# A nanobody against phosphohistidine phosphatase SixA

The surface this nanobody covers on SixA, a phosphohistidine phosphatase from Actinomycetaceae, centres on a strand and the helical residues just after it. It presents a tyrosine followed by a run of charged and polar side chains. All structures and binding effects described here are computed predictions, not laboratory measurements.

Target sequence: MSQCTLILVRHSDPEYFALSDHSRPLTDLGLRRAHELGIKLQAEVGDIELGVSSTAVRAWQTFDEIAKNLPMRTTYKDRSIYDAGAESLIETINSLPGESALIVGHQPTIGHVGYLIGDDSAKADLGTGVGKATALIIQSEGSFADFRPGANLPVRIVTVPRML

Starting nanobody: QVQLQESGGGLVQAGGSLRLSCTTSGRINRRYTISWFRQAPGEEREFVGAIILIVNRTDYADSVKGRFTISRDNAKNTFYLQMNSLKTEDTAVYYCAALLNGLMTEAEEYLYWGQGTQVTVSS

Folding the sequences together gives this model.
């Protein structure tokens, strides 16, 4: 029985200062939390076929740190994720090939997508949002087309405490 | 190395349609994104849309969403930009470009460019 695995990640802790929002990098703590998140994710899901990140520096840096400990066969950056709302991110997810993918993006969109796809327990957990350096692991017995509003899928939440 | 050549430009009345082609040579594989840009006189090159071959997904600038469609001919190394409901502000030289491993919307990120094809939309 094959399983389709989606991992939605909110980027780790960014610096306060930058010349633009897009260029804001991770703090040293943010880099360490992203690195630890990768270790936790590898333990939870093993290898990933497809990894994609928003082009924002904080997202790409989070992605790079995760990738050090979570093998991903194919990776790319996608500027459209930087600006995505929940509907457009769901459309992106539904078009993905294969059986496993990790996406690094931003709040509120990551949390909203998890809320729309998640079951009642997930909706309760996600109603207050998704923290930085946090991953939502969502699995279906079908394909990426299954990750849509009302799917009522369990959501497993993996996060890294700020106290490393 | 990738070589790109656009064709299909011309003069069209507002409200009309036109299809541009981007023919590629060299080794285009699924790691490439094929993007369309346009440039009006005195302006910078502006992102129009792209097809991300890794995931076979299209993306469009807000100004053209719903009017423009990118497609690929699976039997040929050809990508199309179908432009419908054309407006005078769509008048520009249209370029196709290629990028490895992702989608960027800034022209300076792209190293492989076609020569451009003129599209003129008359009122």
């Amino acid at each position: 029985m094959s399983q389709c695995t989606l991992i939605l990640v909110r980027h780790s802790d960014p610096e306060y200062f930058a010349l633009s929002d897009h260029s804001r990098p991770l703090t040293d703590l943010g880099l360490r939390r992203a690195h630890e998140l990768g270790i936790k994710l590898q333990a939870e899901v093993g290898d990933i076929e497809l990894g994609v990140s928003s082009t924002a520096v904080r997202a790409w840096q989070t992605f790079d740190e995760i990738a050090k400990n979570l093998p991903m066969r194919t990776t790319y950056k996608d500027r459209s994720i930087y600006d995505a709302g929940a509907e457009s991110l769901i459309e992106t997810i539904n078009s993905l090939p294969g059986e496993s993918a990790l996406i690094v993006g931003h709040q509120p969109t990551i949390g909203h997508v998890g809320y729309l796809i998640g079951d009642d327990s997930a909706k309760a957990d996600l109603g207050t949002g998704v923290g930085k350096a946090t991953a939502l692991i969502i699995q279906s017995e079908g394909s990426f087309a299954d990750f849509r509003p009302g799917a009522n899928l369990p959501v497993r939440i993996v996060t890294v405490p700020r106290m490393l | 190395q990738v070589q790109l050549q656009e064709s299909g430009g011309g003069l069209v009345q507002a409200g009309g349609s036109l299809r541009l082609s981007c023919t590629t040579s060299g080794r285009i594989n699924r790691r490439y994104t094929i993007s369309w840009f346009r440039q009006a006189p005195g302006e910078e090159r502006e992102f129009v849309g792209a097809i991300i071959l890794i995931v076979n997904r299209t993306d469009y600038a807000d100004s053209v969403k719903g009017r423009f469609t990118i497609s690929r001919d699976n039997a040929k190394n050809t990508f199309y930009l179908q432009m419908n409901s054309l407006k005078t502000e769509d008048t520009a030289v249209y370029y196709c470009a290629a990028l490895l491993n992702g989608l960027m919307t800034e022209a300076e990120e792209y190293l492989y460019w076609g020569q451009g094809t003129q599209v003129t939309v008359s009122s």

Numbering is sequential along each chain and follows no antibody scheme. Each variant is made from, and compared with, the best design so far, called the parent.

## CDR2 and CDR3 along the target strand

The first variant is L103I+T105V, in CDR3. Binder L103 makes backbone hydrogen bonds with the backbone of target K77 and R79, while T105 hydrogen-bonds to R79 and rests against it. Predicted affinity falls, and no reliable bound pose emerges. Isoleucine branches close to the backbone and may disturb its pairing, and valine lacks threonine's hydroxyl.

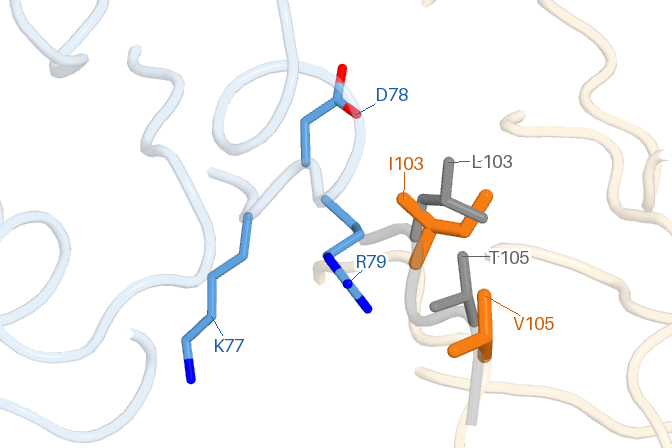
L103I+T105V near target K77, D78 and R79, with old side chains gray, new ones orange and target residues blue. Only one of the repeated predictions is pictured each time, with dashes for its possible hydrogen bonds; some don't hold up in repeat predictions, and the text doesn't count them.

V55T+M104F+T105Y alters binder V55, which lies against target Y76 and P97, along with M104, which meets target T55, and T105, a partner of target R79. The variant is expected to be a much weaker binder, and its placement is uncertain. Threonine may be too polar for valine's site, or the aromatic rings too bulky for CDR3.

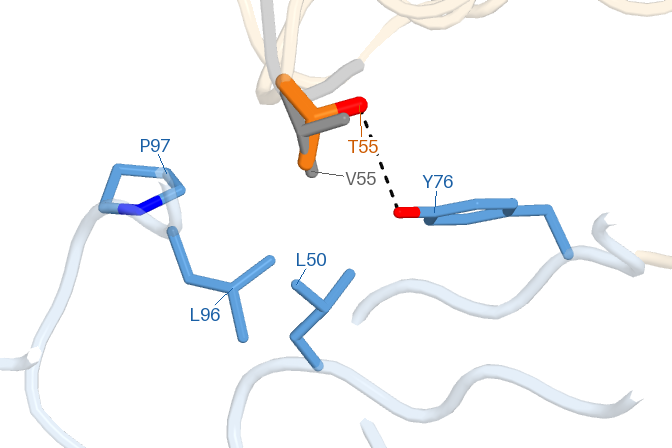
Binder V55T beside target L50, Y76, L96 and P97.

In I52N+G102W+L103D, the binder residues replaced are I52, resting on target Y76; G102, grazing Y76 and K77; and the backbone-paired L103. This combination underperforms badly in silico and yields no dependable pose. Lost nonpolar contact, crowding by tryptophan and a new negative charge near target D78 are all plausible causes.

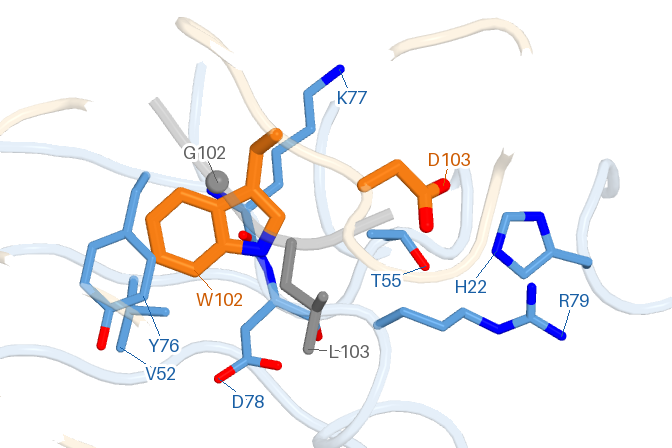
G102W+L103D overlaid on the parent's pose, with target T55 and Y76 through R79.

R57K+T105S makes conservative swaps. Binder R57 forms a salt bridge with target D78, hydrogen-bonds to S80 and T92, and leans on T92, while binder T105 engages R79. The pair is predicted to diminish binding, and the new contacts cannot be assigned. Lysine keeps the charge but probably cannot reproduce the hydrogen bonds of arginine's broad guanidinium group, though serine may share the blame.

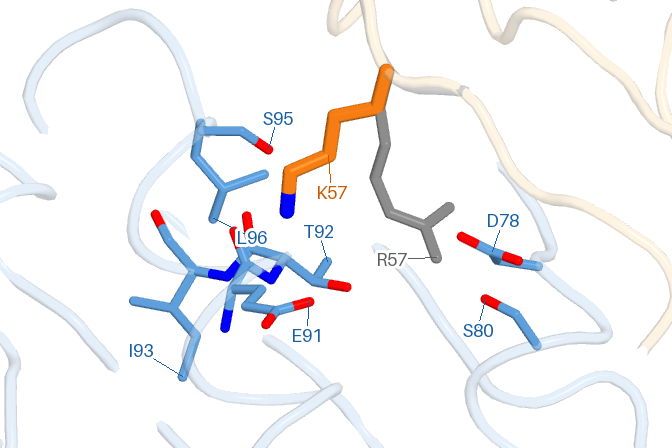
R57K overlaid on the parent's pose, near target D78, S80 and T92.

I54Y+R57T+L103W changes binder I54, which sits against target Y76, together with the salt-bridging R57 and backbone-paired L103. Predicted affinity falls sharply, leaving no trustworthy model of the complex. Threonine cannot form the bridge to target D78, and the larger rings may add strain.

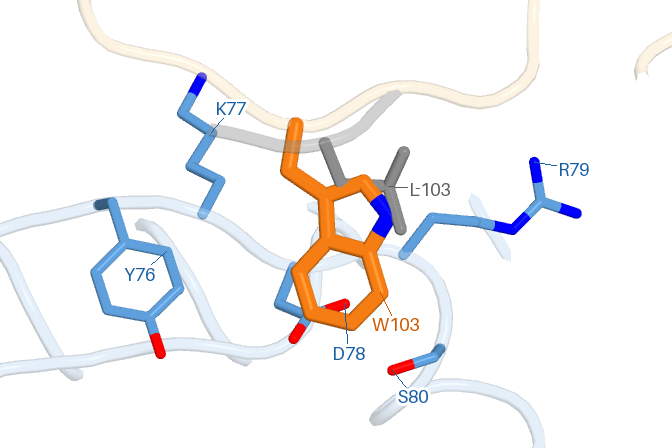
L103W on the parent's pose, alongside target Y76 through S80.

V55A+R57Y+L103Y shortens the binder side chain touching target Y76 and P97, and puts tyrosines at the positions that engage D78 and the K77 and R79 backbone. Much weaker binding is predicted, with the pose unresolved. Losing both nonpolar surface and the positive charge opposite D78 is a likely explanation.

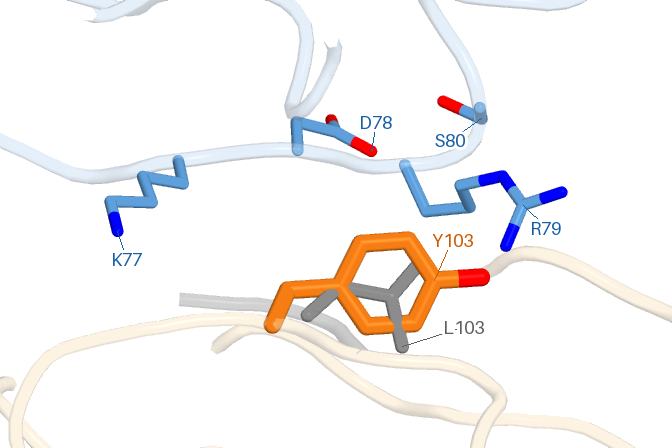
L103Y on the parent's pose, with target K77 through S80.

L53V+L103I pairs a mutation at binder L53, which has no persistent target contact, with isoleucine at the position bonded to target K77 and R79. The variant underperforms by a wide margin in silico and cannot be placed reliably. Both variants containing L103I lose ground, which casts suspicion on it, and the larger drop here hints that L53 helps shape CDR2.

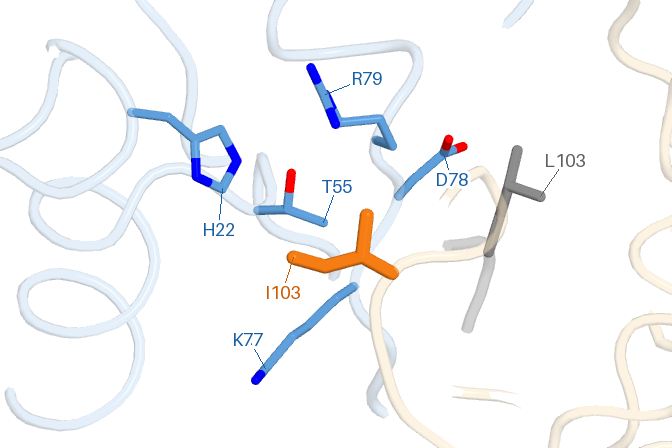
L103I on the parent's pose, near target H22, T55, K77, D78 and R79.

## The CDR3 flank and the surroundings of target R79

A107P+E108R changes two CDR3 residues that make no lasting contact with SixA. Predicted affinity rises, and this variant becomes the parent. Neither new residue holds on to the target, although binder L103 now rests against target D78. Proline may stiffen the loop, or the charge reversal may act at a distance; the contacts do not settle it.

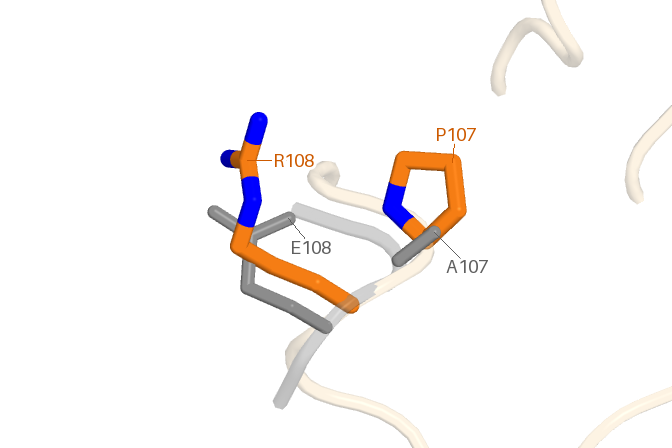
A107P+E108R, with no target residue close enough to draw.

R57S+T105R removes an arginine from CDR2 and adds one to CDR3. In this parent, R57 engages target D78, S80 and T92, and T105 lies against R79. The mutations are predicted to diminish binding greatly, and no convincing pose is found. Serine cannot replace the salt bridge, and the new arginine may be repelled by target R79.

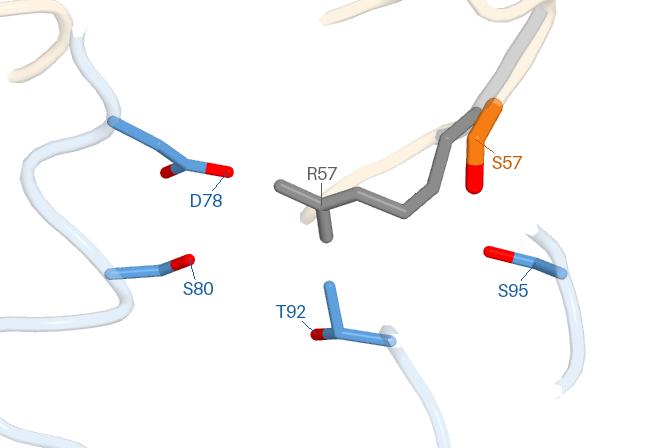
R57S overlaid on the parent's pose, with target D78, S80, T92 and S95.

R31N+L103F+M104D involves binder R31 in CDR1, which has no regular partner; L103, paired with target K77 and R79 and touching D78; and M104, against target T55. The variant outperforms the parent in silico, and all three mutations are carried forward.

Binder D104 now lies along target R79 and forms a salt bridge with it, F103 keeps the backbone bonds, and N31 brushes target T74. Binder I54 also gains contact with T74, while R57 no longer leans on target T92. A short polar side chain beside R79 plausibly helps, but no mutation can be credited alone.

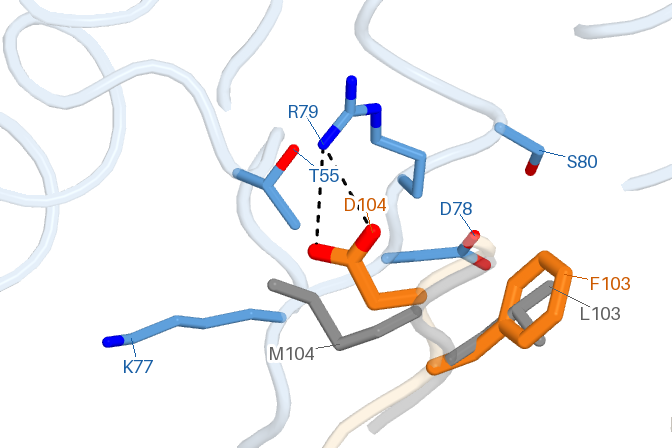
L103F+M104D with target T55 and K77 through S80.

## The stretch from target Y76 to S80

I52L+L111E mutates binder I52, by now only skimming target Y76, and L111, which has no consistent target contact. The result is expected to be a stronger binder and becomes the parent. L52 lightly touches target Y76 and D78, and E111 finds no steady partner, so the contacts offer little explanation.

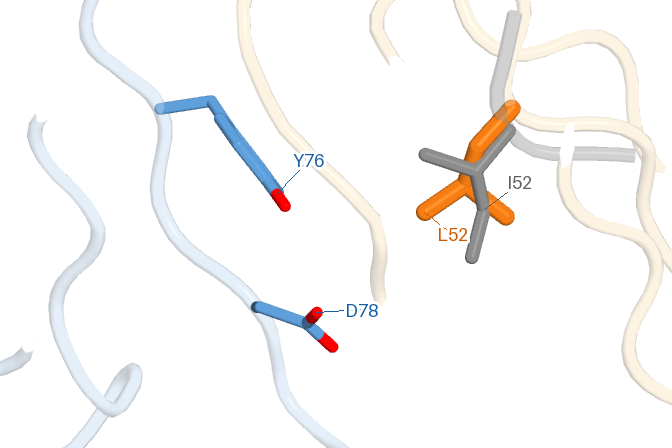
I52L beside target Y76 and D78.

N29S+F103L changes binder N29, which lacks a stable contact, and F103, which in this parent rests on target R79 as well as making its backbone bonds. Predicted affinity falls. Leucine keeps those bonds but loses the packing against R79, and binder R57 loses its hydrogen bond to target S80. Binder L52 and V55 gain contact with target Y76 and L50 respectively, while binder D59 comes close to the like-charged target D78. The missing ring and that repulsion may outweigh the gains.

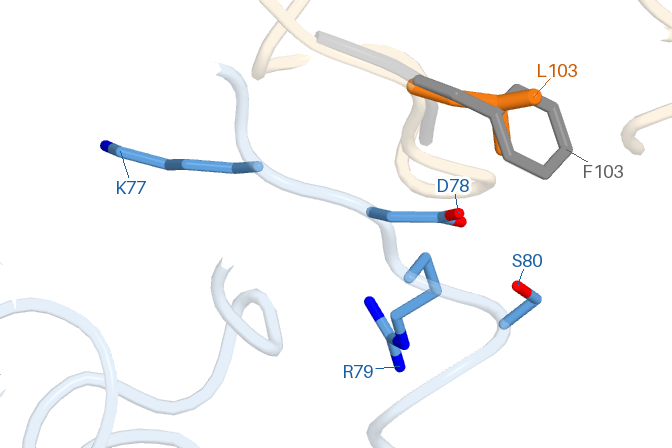
F103L next to target K77 through S80.

R57M+N101L puts nonpolar residues in place of binder R57, the partner of target D78 and S80, and N101, whose backbone pairs with that of target K77. A far weaker binder is expected, with no well-defined pose. Every tested replacement of R57 accompanies a loss, suggesting that its polar contacts matter, although it is never mutated alone.

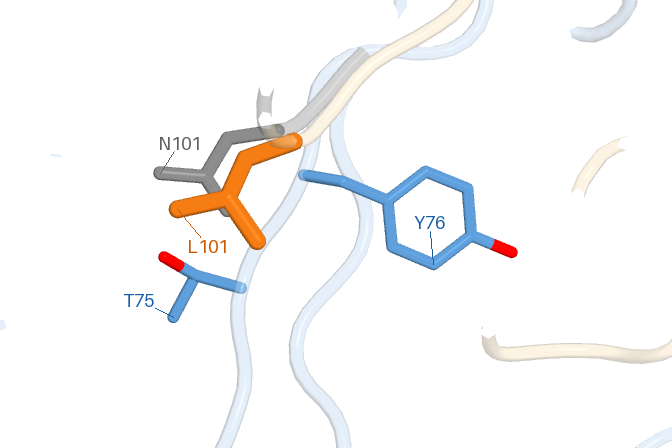
N101L overlaid on the parent's pose, near target T75 and Y76.

D59N+F103W neutralizes binder D59, which just reaches target S80, and enlarges the ring lying on R79. This variant underperforms in silico. W103 retains the backbone bonds, hydrogen-bonds to target D78 and spreads over D78, R79 and S80. Binder D104 gains contact with target T55, and T105 a hydrogen bond to R79. However, R57 loses its bond to S80 and D104 its packing against R79, so the larger ring may win contacts at its neighbours' expense.

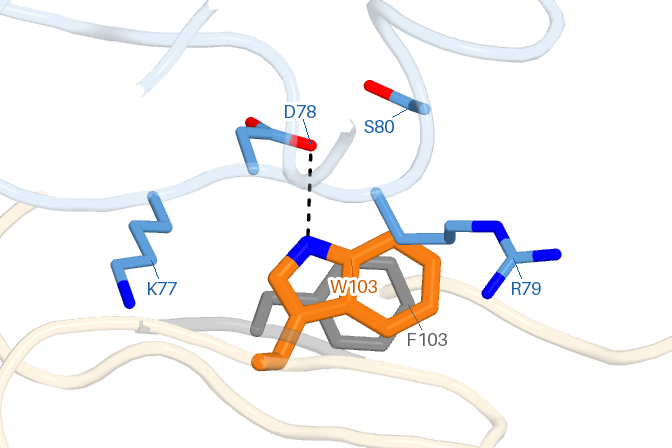
F103W with target K77, D78, R79 and S80.

G102S+D104N replaces binder G102, in faint contact with target Y76 and K77, and D104, which packs and forms a salt bridge with R79. Predicted affinity is essentially unchanged, and the parent is retained. S102 hydrogen-bonds to the backbone of target K77, while N104 still lies against R79 without the bridge. Either the charge is dispensable or the new hydrogen bond compensates.

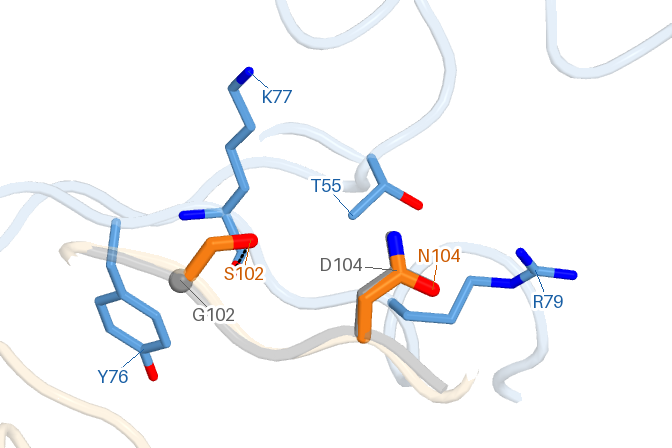
G102S+D104N among target T55, Y76, K77 and R79.

F103L+D104E changes both binder side chains that rest on target R79. It is predicted to diminish binding. L103 keeps only the backbone bonds, and E104 merely grazes target T55 and R79. Glutamate has aspartate's charge but may be too long to seat it here, and losing the ring probably costs something too.

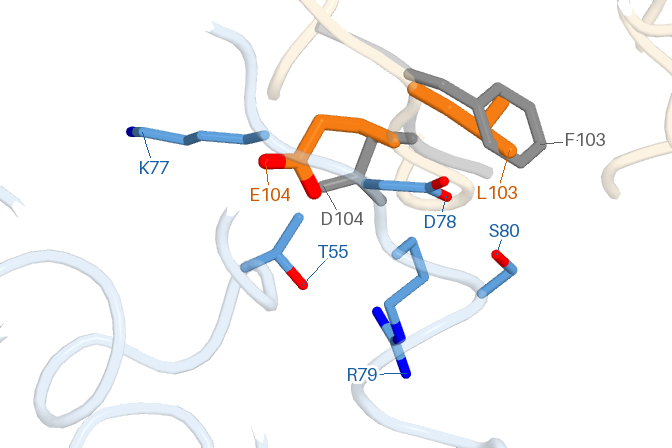
F103L+D104E near target T55 and K77 through S80.

## The whole interface

The best design is the parent established by I52L+L111E. Relative to the start it carries R31N+I52L+L103F+M104D+A107P+E108R+L111E. It is expected to be a much stronger binder, and its interface is modelled with confidence.

Final nanobody: QVQLQESGGGLVQAGGSLRLSCTTSGRINRNYTISWFRQAPGEEREFVGAILLIVNRTDYADSVKGRFTISRDNAKNTFYLQMNSLKTEDTAVYYCAALLNGFDTEPREYEYWGQGTQVTVSS

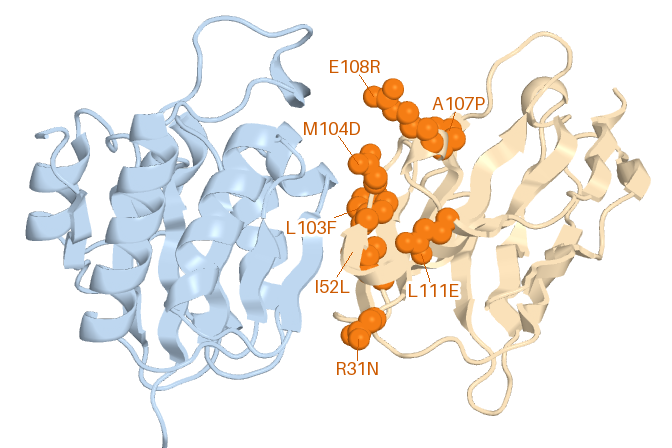
The final complex, with the target pale blue, the binder pale orange and side chains that differ from the start as orange spheres.

The predictions favor a binder whose CDR3 backbone pairs with the target's, through position 101 to K77 and position 103 to K77 and R79. Beside target R79, they favor phenylalanine at 103 and a short polar residue at 104: aspartate, or about equally asparagine when S102 accompanies it. In CDR2, they favor arginine at 57, facing target D78 and S80, and aliphatic residues at 54 and 55 over target T74, Y76 and P97. Positions outside direct contact, such as 107 and 108, can also matter.

Because the mutations always come in groups, these preferences are inferences. The computed results argue against replacing R57, putting leucine, isoleucine, aspartate or a larger ring at 103, lengthening the acid at 104, or placing bulky residues at 102 and 105.